Reading an antibody interface on L-ectoine synthase, mutant by mutant

Let's begin with a glutamate. It sits on a strand of the target, and in the starting design three light-chain side chains hydrogen-bond to it, while a heavy-chain aromatic ring packs against it. The target is bacterial L-ectoine synthase, the enzyme that closes the ring of ectoine, a solute that protects cells from salt stress. Every structure here is modelled, and every effect on binding is a prediction drawn from those models, not a measurement.

Target, L-ectoine synthase: MIVRYAEQEVNGPNYSTFETGTSLRLLTRVDGVGFSFHDTHLLANSTLNLWYKNHIEANYIIEGEGELENLETGEVFPVRPGFMYTLDKNDRHQMRTTTAMRIICVFTPALVGSEKHDQDGSYPLL
Starting antibody, heavy then light variable domain: VH: EVQLVESGGGLVQPGGSLRLSCAASGFTDNYKLYHWVRQAPGKGLEWVAYILADSNNKSYADSVKGRFTISADTSKNTAYLQMNSLRAEDTAVYYCARETYQEFLSIAYWGQGTLVTVSS VL: DIQMTQSPSSLSASVGDRVTITCRASQSSVSSVAWYQQKPGKAPKLLIYSTSSLQSGVPSRFSGSRSGTDFTLTISSLQPEDFATYYCQQGNSDPWTFGQGTKVEIK

Predicted starting complex, target first:
């Protein structure tokens, strides 16, 4: 059993700040469970261009509204609490926040915990 | 002990400029989202701006856009509010404030406030 | 911009009374609010975050709830130290906005 409190973990190496928000990695590769688990905060009126070349990511919206665009197909989805999406084919996508947003993110393979997005919006394999 | 200490308030003429500083100390949490909130004498609270310090992402109230600039120096744990083209309606106590990770979209910590008076 | 409308603007109450303050959001995109207490000459103090979560050190007589776009702060049994002005606040949308305040006075 692994138990963590986010407010205790935010002071450690698994917290990352990026242009449009923050990511707190509550489970990482050293935990040995096969995936990582993230609590992500996005600022309002933000645009993120993302392409996870090395990982599958599943996302669940806890709070916030916006739009998700699949940049491969041009399809646009309304984002709101309870919306789930998974990038299962290394899909290029854009998240556009209208309000501030809180997202639970799961990655496989797991992140080490210190990764930052590269210029393509991917996490490197470490 | 966590503290936010504002400085730089004072009396200024309309059209003048002032720079407020907010020194943060005692914080162990890396969530550096600073706010400025103001309160005119006898009035309610008005949000002015925020900055996510490490990203330099900023947001402003419409009443101050183009006149005020929020900034932060993470090496000094200090946030700033540069106020230009000041008007009488900018007269207020200015609070520095900070979120924590736990209290999402809320302001857990407040400074003592610094008074800005804009008067001929 | 999102308007947060508090009611009442003031009220008079006695120690031991149940007090209810309502804050209405102008848009349904407001999914959570914070509540603050402010005494004269002092900075605001956070009481409730995320609509219903009590800030550390805040007495359990304070509670928050939501019904649609109406958010409510309740003091179940008013104490002498609770006479103050109360504000609601949203941060879901920029700009952040506060309600106009509710002054709670001794009857």
């Amino acid at each position: 059993m692994i138990v963590r409190y986010a407010e205790q973990e935010v002071n450690g190496p698994n917290y990352s700040t990026f242009e449009t928000g923050t990511s707190l990695r509550l489970l990482t590769r050293v935990d040995g469970v096969g995936f990582s688990f993230h609590d992500t905060h996005l600022l309002a009126n933000s645009t993120l261009n993302l392409w996870y070349k090395n990982h599958i990511e599943a996302n669940y919206i806890i709070e916030g509204e916006g739009e998700l665009e699949n940049l491969e197909t041009g399809e646009v989805f309304p984002v709101r609490p309870g919306f789930m999406y998974t990038l299962d084919k290394n899909d290029r996508h854009q998240m556009r926040t209208t309000t501030a947003m809180r997202i639970i993110c799961v990655f496989t393979p797991a992140l080490v915990g210190s990764e930052k997005h590269d210029q393509d919006g991917s996490y490197p394999l470490l | 002990e966590v503290q936010l200490v504002e400085s730089g308030g004072g009396l200024v003429q309309p059209g003048g400029s002032l720079r407020l500083s907010c020194a943060a100390s005692g914080f162990t949490d890396n969530y550096k989202l600073y706010h400025w909130v103001r309160q005119a004498p006898g009035k309610g609270l008005e949000w002015v701006a925020y900055i996510l310090a490490d990203s330099n992402n900023k947001s402003y109230a419409d009443s101050v856009k183009g006149r005020f600039t929020i900034s932060a120096d993470t090496s000094k744990n200090t946030a700033y509010l540069q106020m230009n083209s000041l008007r009488a309606e900018d007269t207020a106590v200015y609070y520095c404030a900070r979120e924590t990770y736990q209290e999402f979209l809320s302001i857990a910590y407040w400074g003592q406030g610094t008074l800005v008076t804009v008067s001929s | 911009d999102i308007q947060m409308t508090q009611s009442p603007s003031s009220l008079s109450a006695s120690v031991g009374d149940r007090v209810t303050i309502t804050c209405r959001a102008s848009q349904s995109s407001v999914s959570s609010v914070a509540w603050y207490q402010q005494k004269p000459g002092k900075a605001p103090k956070l009481l409730i975050y995320s609509t219903s979560s009590l800030q550390s050190g805040v007495p359990s007589r304070f509670s928050g709830s939501r019904s649609g776009t109406d958010f409510t702060l309740t003091i179940s049994s008013l104490q002498p130290e609770d006479f103050a002005t109360y504000y609601c606040q949203q941060g879901n949308s920029d700009p952040w906005t506060f309600g106009q305040g509710t002054k709670v006075e001794i009857k």

Residues are numbered sequentially along each chain. Our glutamate is target Glu63. The light chain reaches it through Ser31, Ser32 and Asn92. The heavy chain covers the rest: Tyr101 lies over a patch running from target Ala6 and Val10 to His41, Leu52 packs on Thr17, Gly21 and Leu43, and the first heavy loop follows Val10 and Asn11. The starting design is our first parent sequence.

Mutant 1. Two replacements come together: heavy Phe104 to Met and light Ser31 to Gly. Phe104, in the third heavy loop, packs on target His41, Glu63 and Arg102. Ser31, in the first light loop, hydrogen-bonds to Glu63 and packs on it. The pair is predicted to be strongly harmful, and the parent sequence stays. The model finds no reliable arrangement for this mutant, so there are no new contacts to read. One plausible reason is that the pair gives up both an aromatic ring and a hydroxyl beside Glu63, but the two losses can't be separated.

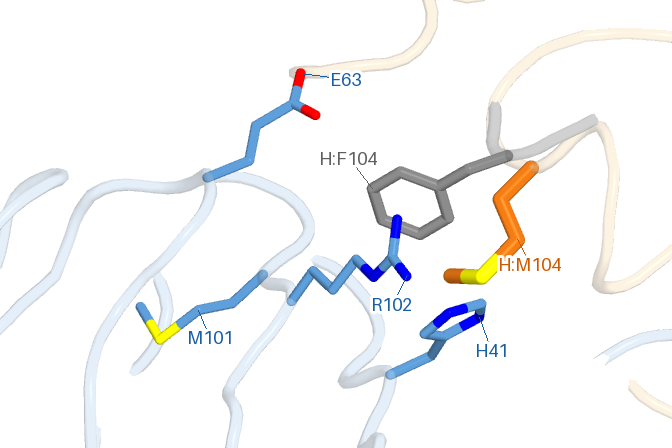
Heavy Phe104 to Met, laid onto the earlier design's pose, with the old side chain gray, the new one orange and target residues His41, Glu63, Met101 and Arg102 blue. Dashes in these pictures mark polar contacts in a single prediction; a bond that most other predictions lack is treated as absent in the text.

Mutant 2. The same heavy position, now alone: Phe104 to Trp. The old ring touches target His41, Glu63 and Arg102. This replacement is predicted to be beneficial, so Trp104 enters the parent sequence. Trp104 keeps all three contacts, adds packing on Ala100 and Met101, and hydrogen-bonds to His41. The likely reason is size: a larger aromatic surface covers more of the target, with a polar group to spare for the histidine.

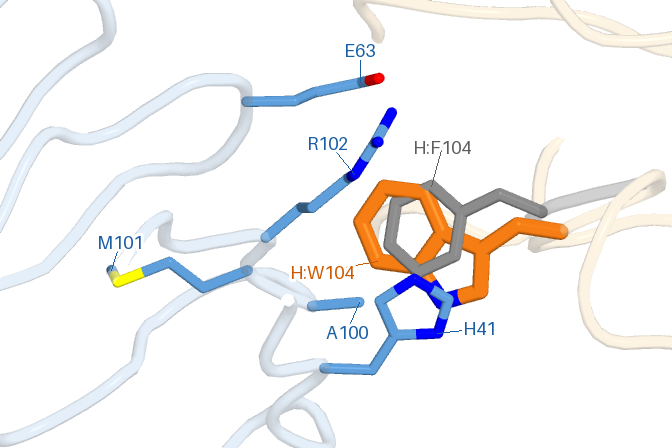
Heavy Phe104 to Trp, with target residues His41, Glu63, Ala100, Met101 and Arg102.

Mutant 3. Two replacements in the third heavy loop: Tyr101 to Gln and Leu105 to Asn. Tyr101 packs on target Ala6, Val10, Tyr15, Leu24, Asp39 and His41, and hydrogen-bonds to both the backbone and the side chain of Asp39. Leu105 packs on Ala100. A large predicted loss follows, and the parent sequence is unchanged. No dependable pose emerges. Both replacements put a polar amide where a more hydrophobic side chain had been packing, which may be the trouble, though neither can be blamed alone.

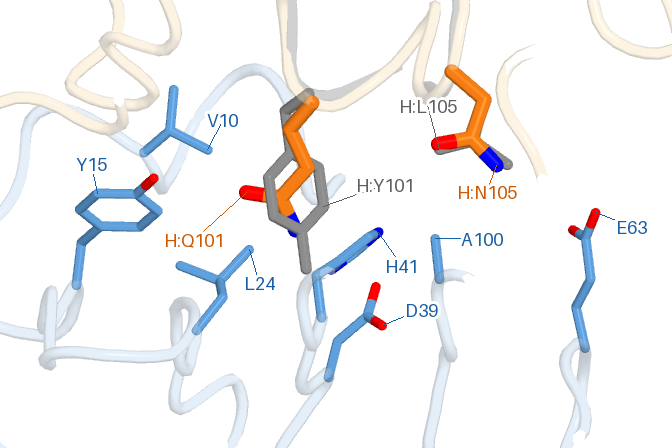
Heavy Tyr101 to Gln and Leu105 to Asn, with target residues Val10, Tyr15, Leu24, Asp39, His41, Glu63 and Ala100.

Mutant 4. One replacement per chain: heavy Leu52 to Asp and light Ser32 to Lys. Leu52, in the second heavy loop, packs on target Thr17, Gly21 and Leu43. Ser32 hydrogen-bonds to Glu63. Together they are predicted to be severely deleterious, and we keep the parent sequence. Again the model can't place the antibody with confidence. A charged Asp is a poor match for Leu43, so it is the easier suspect; a lysine near Glu63 at least has the opposite charge. That remains a guess, since the two were never split.

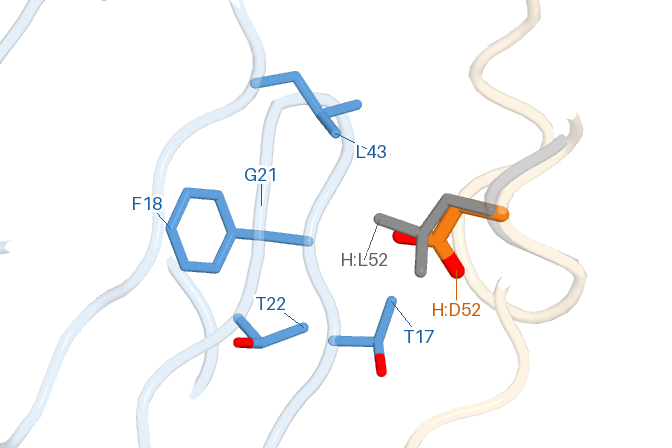
Heavy Leu52 to Asp, laid onto the earlier design's pose, with target residues Thr17, Phe18, Gly21, Thr22 and Leu43.

Mutant 5. Both replacements are in the light chain: Ser29 to Asp and Gly91 to Asp. Ser29 only grazes target Glu65 and Thr99, and Gly91 makes equally slight contact with Ala100. Even so, the predicted harm is large, and the parent sequence holds. The modelled complex loses its defined interface. Each replacement adds negative charge on the side of the antibody that faces Glu63 and Glu65, so repulsion is a reasonable inference for the pair.

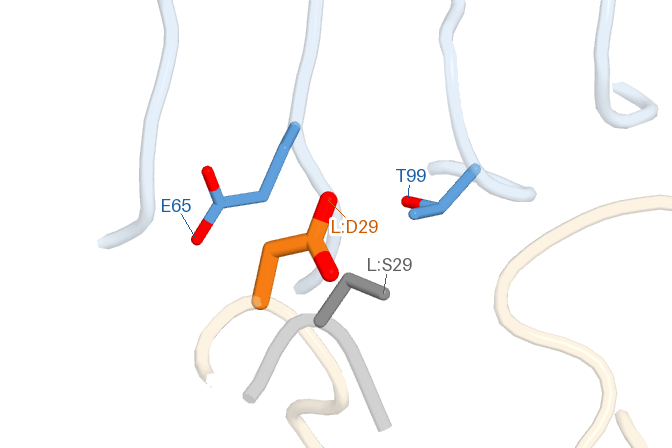
Light Ser29 to Asp, with target residues Glu65 and Thr99.

Mutant 6. Back to heavy Tyr101, this time by itself and changed to Asp. The tyrosine still has its broad packing, from target Ala6 to His41, and its hydrogen bonds to Asp39. The replacement is predicted to be deleterious, and Tyr101 remains. Asp101 packs only on Tyr15 and His41, and hydrogen-bonds to His41 and Thr22. Elsewhere, heavy Asn30 exchanges its side-chain bond to the Val10 backbone for a backbone bond to Thr17, and light Ser32 lets go of Glu63. Probably a short, charged side chain can't cover the hydrophobic patch that the ring covers.

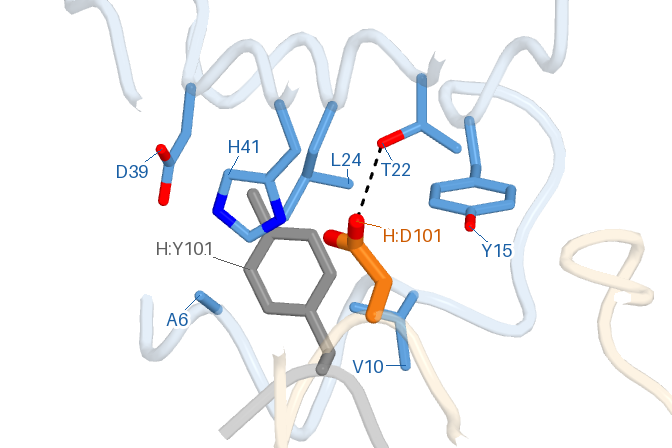
Heavy Tyr101 to Asp, with target residues Ala6, Val10, Tyr15, Thr22, Leu24, Asp39 and His41.

Mutant 7. Two heavy tyrosines change at once: Tyr31 to Trp and Tyr101 to Leu. Tyr31, in the first heavy loop, packs on target Thr22; Tyr101 has the contacts we have just seen. The pair is predicted to be neutral, so nothing is carried forward. Trp31 packs on Gly21, Thr22 and Leu43, and its backbone bonds to Tyr15. Leu101 keeps Val10, Tyr15 and His41 and picks up Thr22, but loses both bonds to Asp39, while heavy Leu52 comes away from Gly21. Wider contact at 31 may be paying for a smaller side chain at 101; only separate mutants could tell.

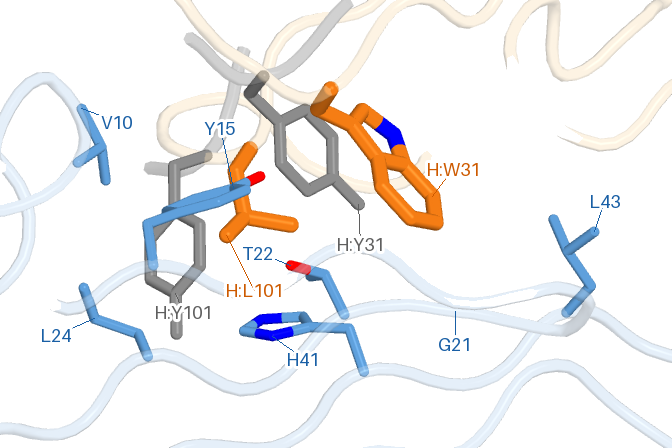
Heavy Tyr31 to Trp and Tyr101 to Leu, with target residues Val10, Tyr15, Gly21, Thr22, Leu24, His41 and Leu43.

Mutant 8. The replacements are heavy Asp29 to Asn and heavy Leu105 to Tyr. Asp29 bonds to target Asn11 through its backbone, and Leu105 packs on Ala100. This mutant carries a large predicted loss, and the parent sequence survives. No trustworthy pose is available to explain it. Asn is close to Asp in size and the bond at 29 belongs to the backbone, so the bulky tyrosine at 105 looks the likelier cause, though unproven.

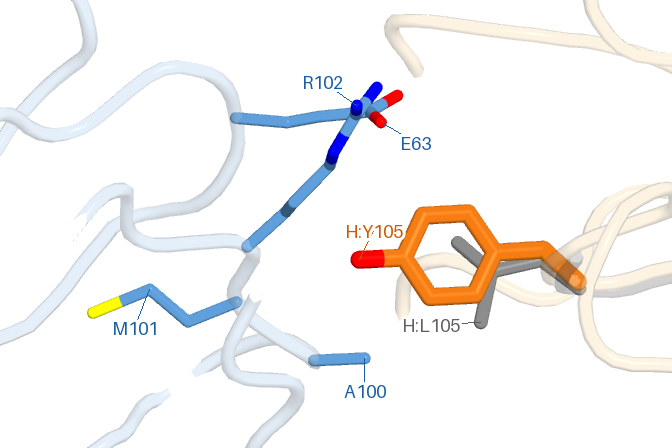
Heavy Leu105 to Tyr, with target residues Glu63, Ala100, Met101 and Arg102.

Mutant 9. Heavy Tyr31 becomes Phe, and light Asn92 becomes Tyr. Tyr31 packs on target Thr22. Asn92 hydrogen-bonds to Glu63 and pairs backbone to backbone with Ala100. The prediction is harmful, and neither replacement is kept. Phe31 still packs on Thr22. Tyr92 keeps both of the old bonds and adds packing on Glu63 and Thr99, yet light Ser31 and Ser32 lose their contacts with Glu63. Perhaps the larger ring crowds the two serines out.

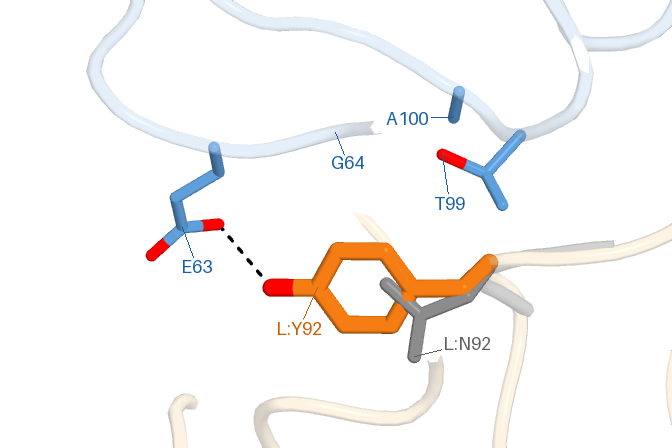
Light Asn92 to Tyr, with target residues Glu63, Gly64, Thr99 and Ala100.

Mutant 10. Heavy Leu52 to Tyr joins heavy Gln102 to Asn. Leu52 packs on target Thr17, Gly21 and Leu43, and Gln102 packs on Glu7. We see a predicted loss, and the parent sequence continues. Tyr52 gains a side-chain bond to the Gly21 backbone and stays on Gly21 and Leu43, but Thr17 is gone; Asn102 still reaches Glu7. These contacts explain the result only in part.

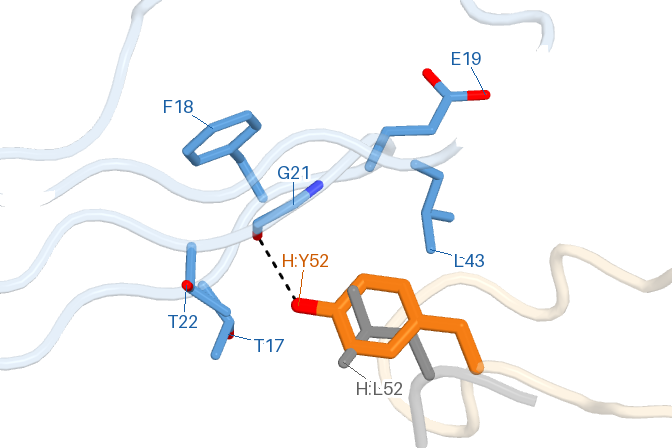
Heavy Leu52 to Tyr, with target residues Thr17, Phe18, Glu19, Gly21, Thr22 and Leu43.

Mutant 11. Two replacements in the second heavy loop: Leu52 to Ile and Asp54 to Trp. Leu52 has the contacts just described, and Asp54 packs on target Thr17. The pair is predicted to be badly deleterious, and both original residues stay. The model offers no usable pose. Ile is as hydrophobic as Leu and the same size, so the much bulkier Trp54 is the more natural suspect, but the pair leaves that open.

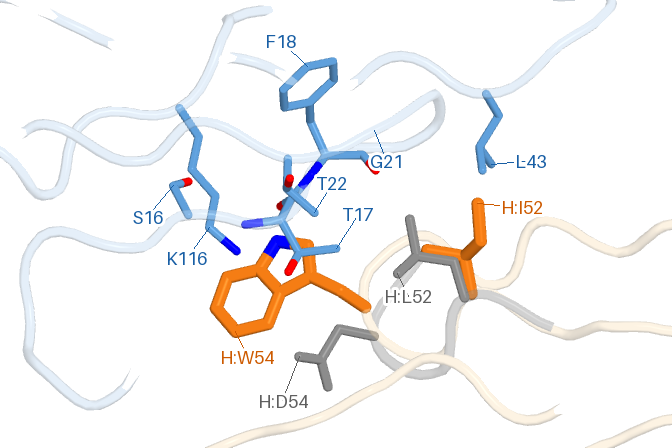
Heavy Leu52 to Ile and Asp54 to Trp, laid onto the earlier design's pose, with target residues Ser16, Thr17, Phe18, Gly21, Thr22, Leu43 and Lys116.

Mutant 12. In the third light loop, Asn92 becomes Asp and Asp94 becomes Glu. Asn92 bonds to target Glu63 and, through its backbone, to Ala100. Asp94 lies just within reach of Ala44. The mutant is predicted to be harmful, so the parent sequence stands. Asp92 keeps the backbone pairing but loses Glu63, while Glu94 packs on Ala44. Two negative charges facing each other would account for the lost bond.

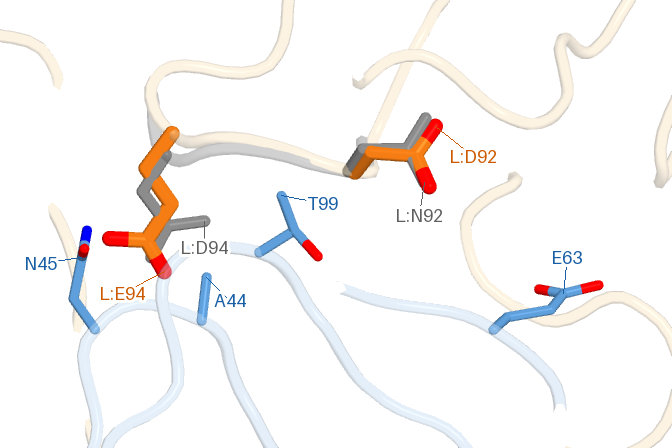
Light Asn92 to Asp and Asp94 to Glu, with target residues Ala44, Asn45, Glu63 and Thr99.

Mutant 13. Heavy Thr28 to Tyr comes with heavy Glu99 to Ser. Thr28 makes only slight contact with target Asn11, and Glu99 has no steady contact with the target. Here is a predicted gain, and both replacements join the parent sequence. Tyr28 packs on Asn11 and bonds to it through its backbone; Ser99 still touches nothing steadily. Some packing is lost: Trp104 and light Ser31 on Glu63, and Leu105 on Ala100. The larger side chain at 28 may help by covering Asn11, but the share due to Ser99 is unknown.

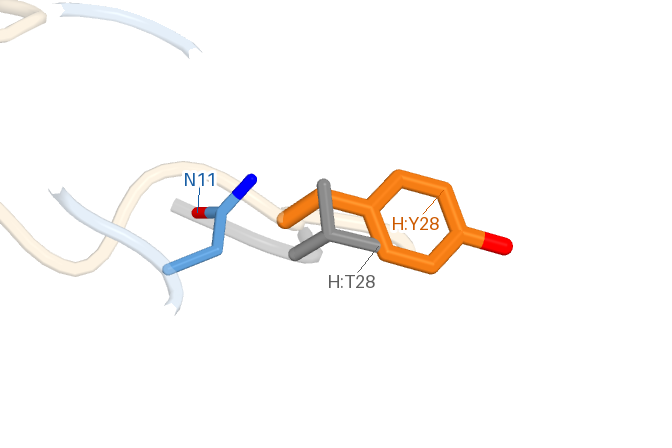
Heavy Thr28 to Tyr, with target residue Asn11.

Mutant 14. Heavy Tyr28 now changes to Phe, together with heavy Asn57 to Phe. Tyr28 has its packing and backbone bond at target Asn11. Asn57 hydrogen-bonds to the Glu19 backbone and packs on Leu43. The pair is predicted to be helpful, and both replacements are adopted. Phe28 only skims Asn11, but neighbouring Phe27 now packs there and Asp29 packs on Val10. Phe57 gives up the bond to Glu19 and packs on Thr20, Leu43 and Ser46. A hydrophobic ring beside Leu43 is a sensible explanation, though the pair was not separated.

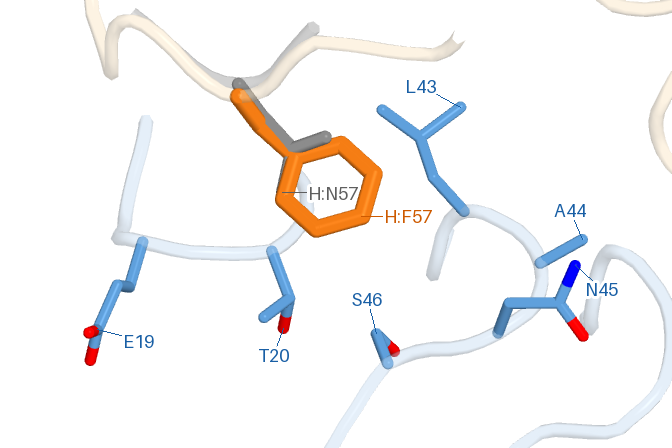
Heavy Asn57 to Phe, with target residues Glu19, Thr20, Leu43, Ala44, Asn45 and Ser46.

This last parent sequence is the best design overall, with a large predicted gain over the start. It carries four heavy-chain changes: Thr28 to Phe, Asn57 to Phe, Glu99 to Ser and Phe104 to Trp.

Final antibody, heavy then light variable domain: VH: EVQLVESGGGLVQPGGSLRLSCAASGFFDNYKLYHWVRQAPGKGLEWVAYILADSNFKSYADSVKGRFTISADTSKNTAYLQMNSLRAEDTAVYYCARSTYQEWLSIAYWGQGTLVTVSS VL: DIQMTQSPSSLSASVGDRVTITCRASQSSVSSVAWYQQKPGKAPKLLIYSTSSLQSGVPSRFSGSRSGTDFTLTISSLQPEDFATYYCQQGNSDPWTFGQGTKVEIK

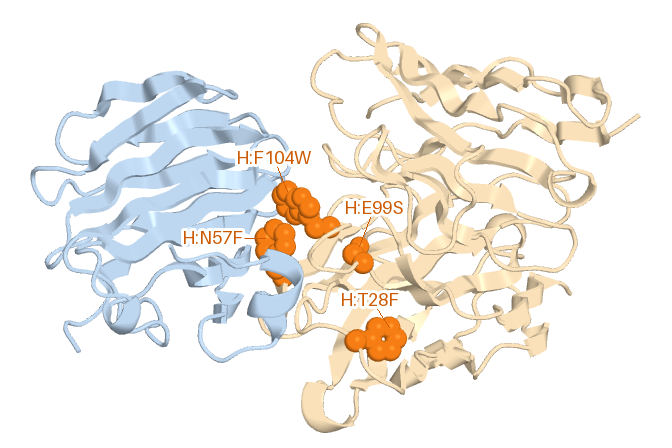
The whole final complex, target pale blue and binder pale orange, with the side chains that differ from the start as orange spheres.

So what does this target want? The predictions favor a broad aromatic at heavy 101, where Tyr covers the patch from Ala6 to His41 and also bonds to Asp39. Asp there is predicted to hurt on its own; Leu is tolerated only alongside Trp31. At heavy 104 they favor Trp, the clearest single gain. Leu is the safest choice at heavy 52, since Asp, Tyr and Ile all appear in losing pairs, and also at 105, where Asn and Tyr do. Aromatics at heavy 28 and 57 look favorable, though each arrived with a partner. Around Glu63, the predictions favor small, uncharged polar side chains at light 31, 32 and 92. Avoid adding acids on that side of the antibody, and be wary of bulk at 92, remembering that those warnings come from paired replacements.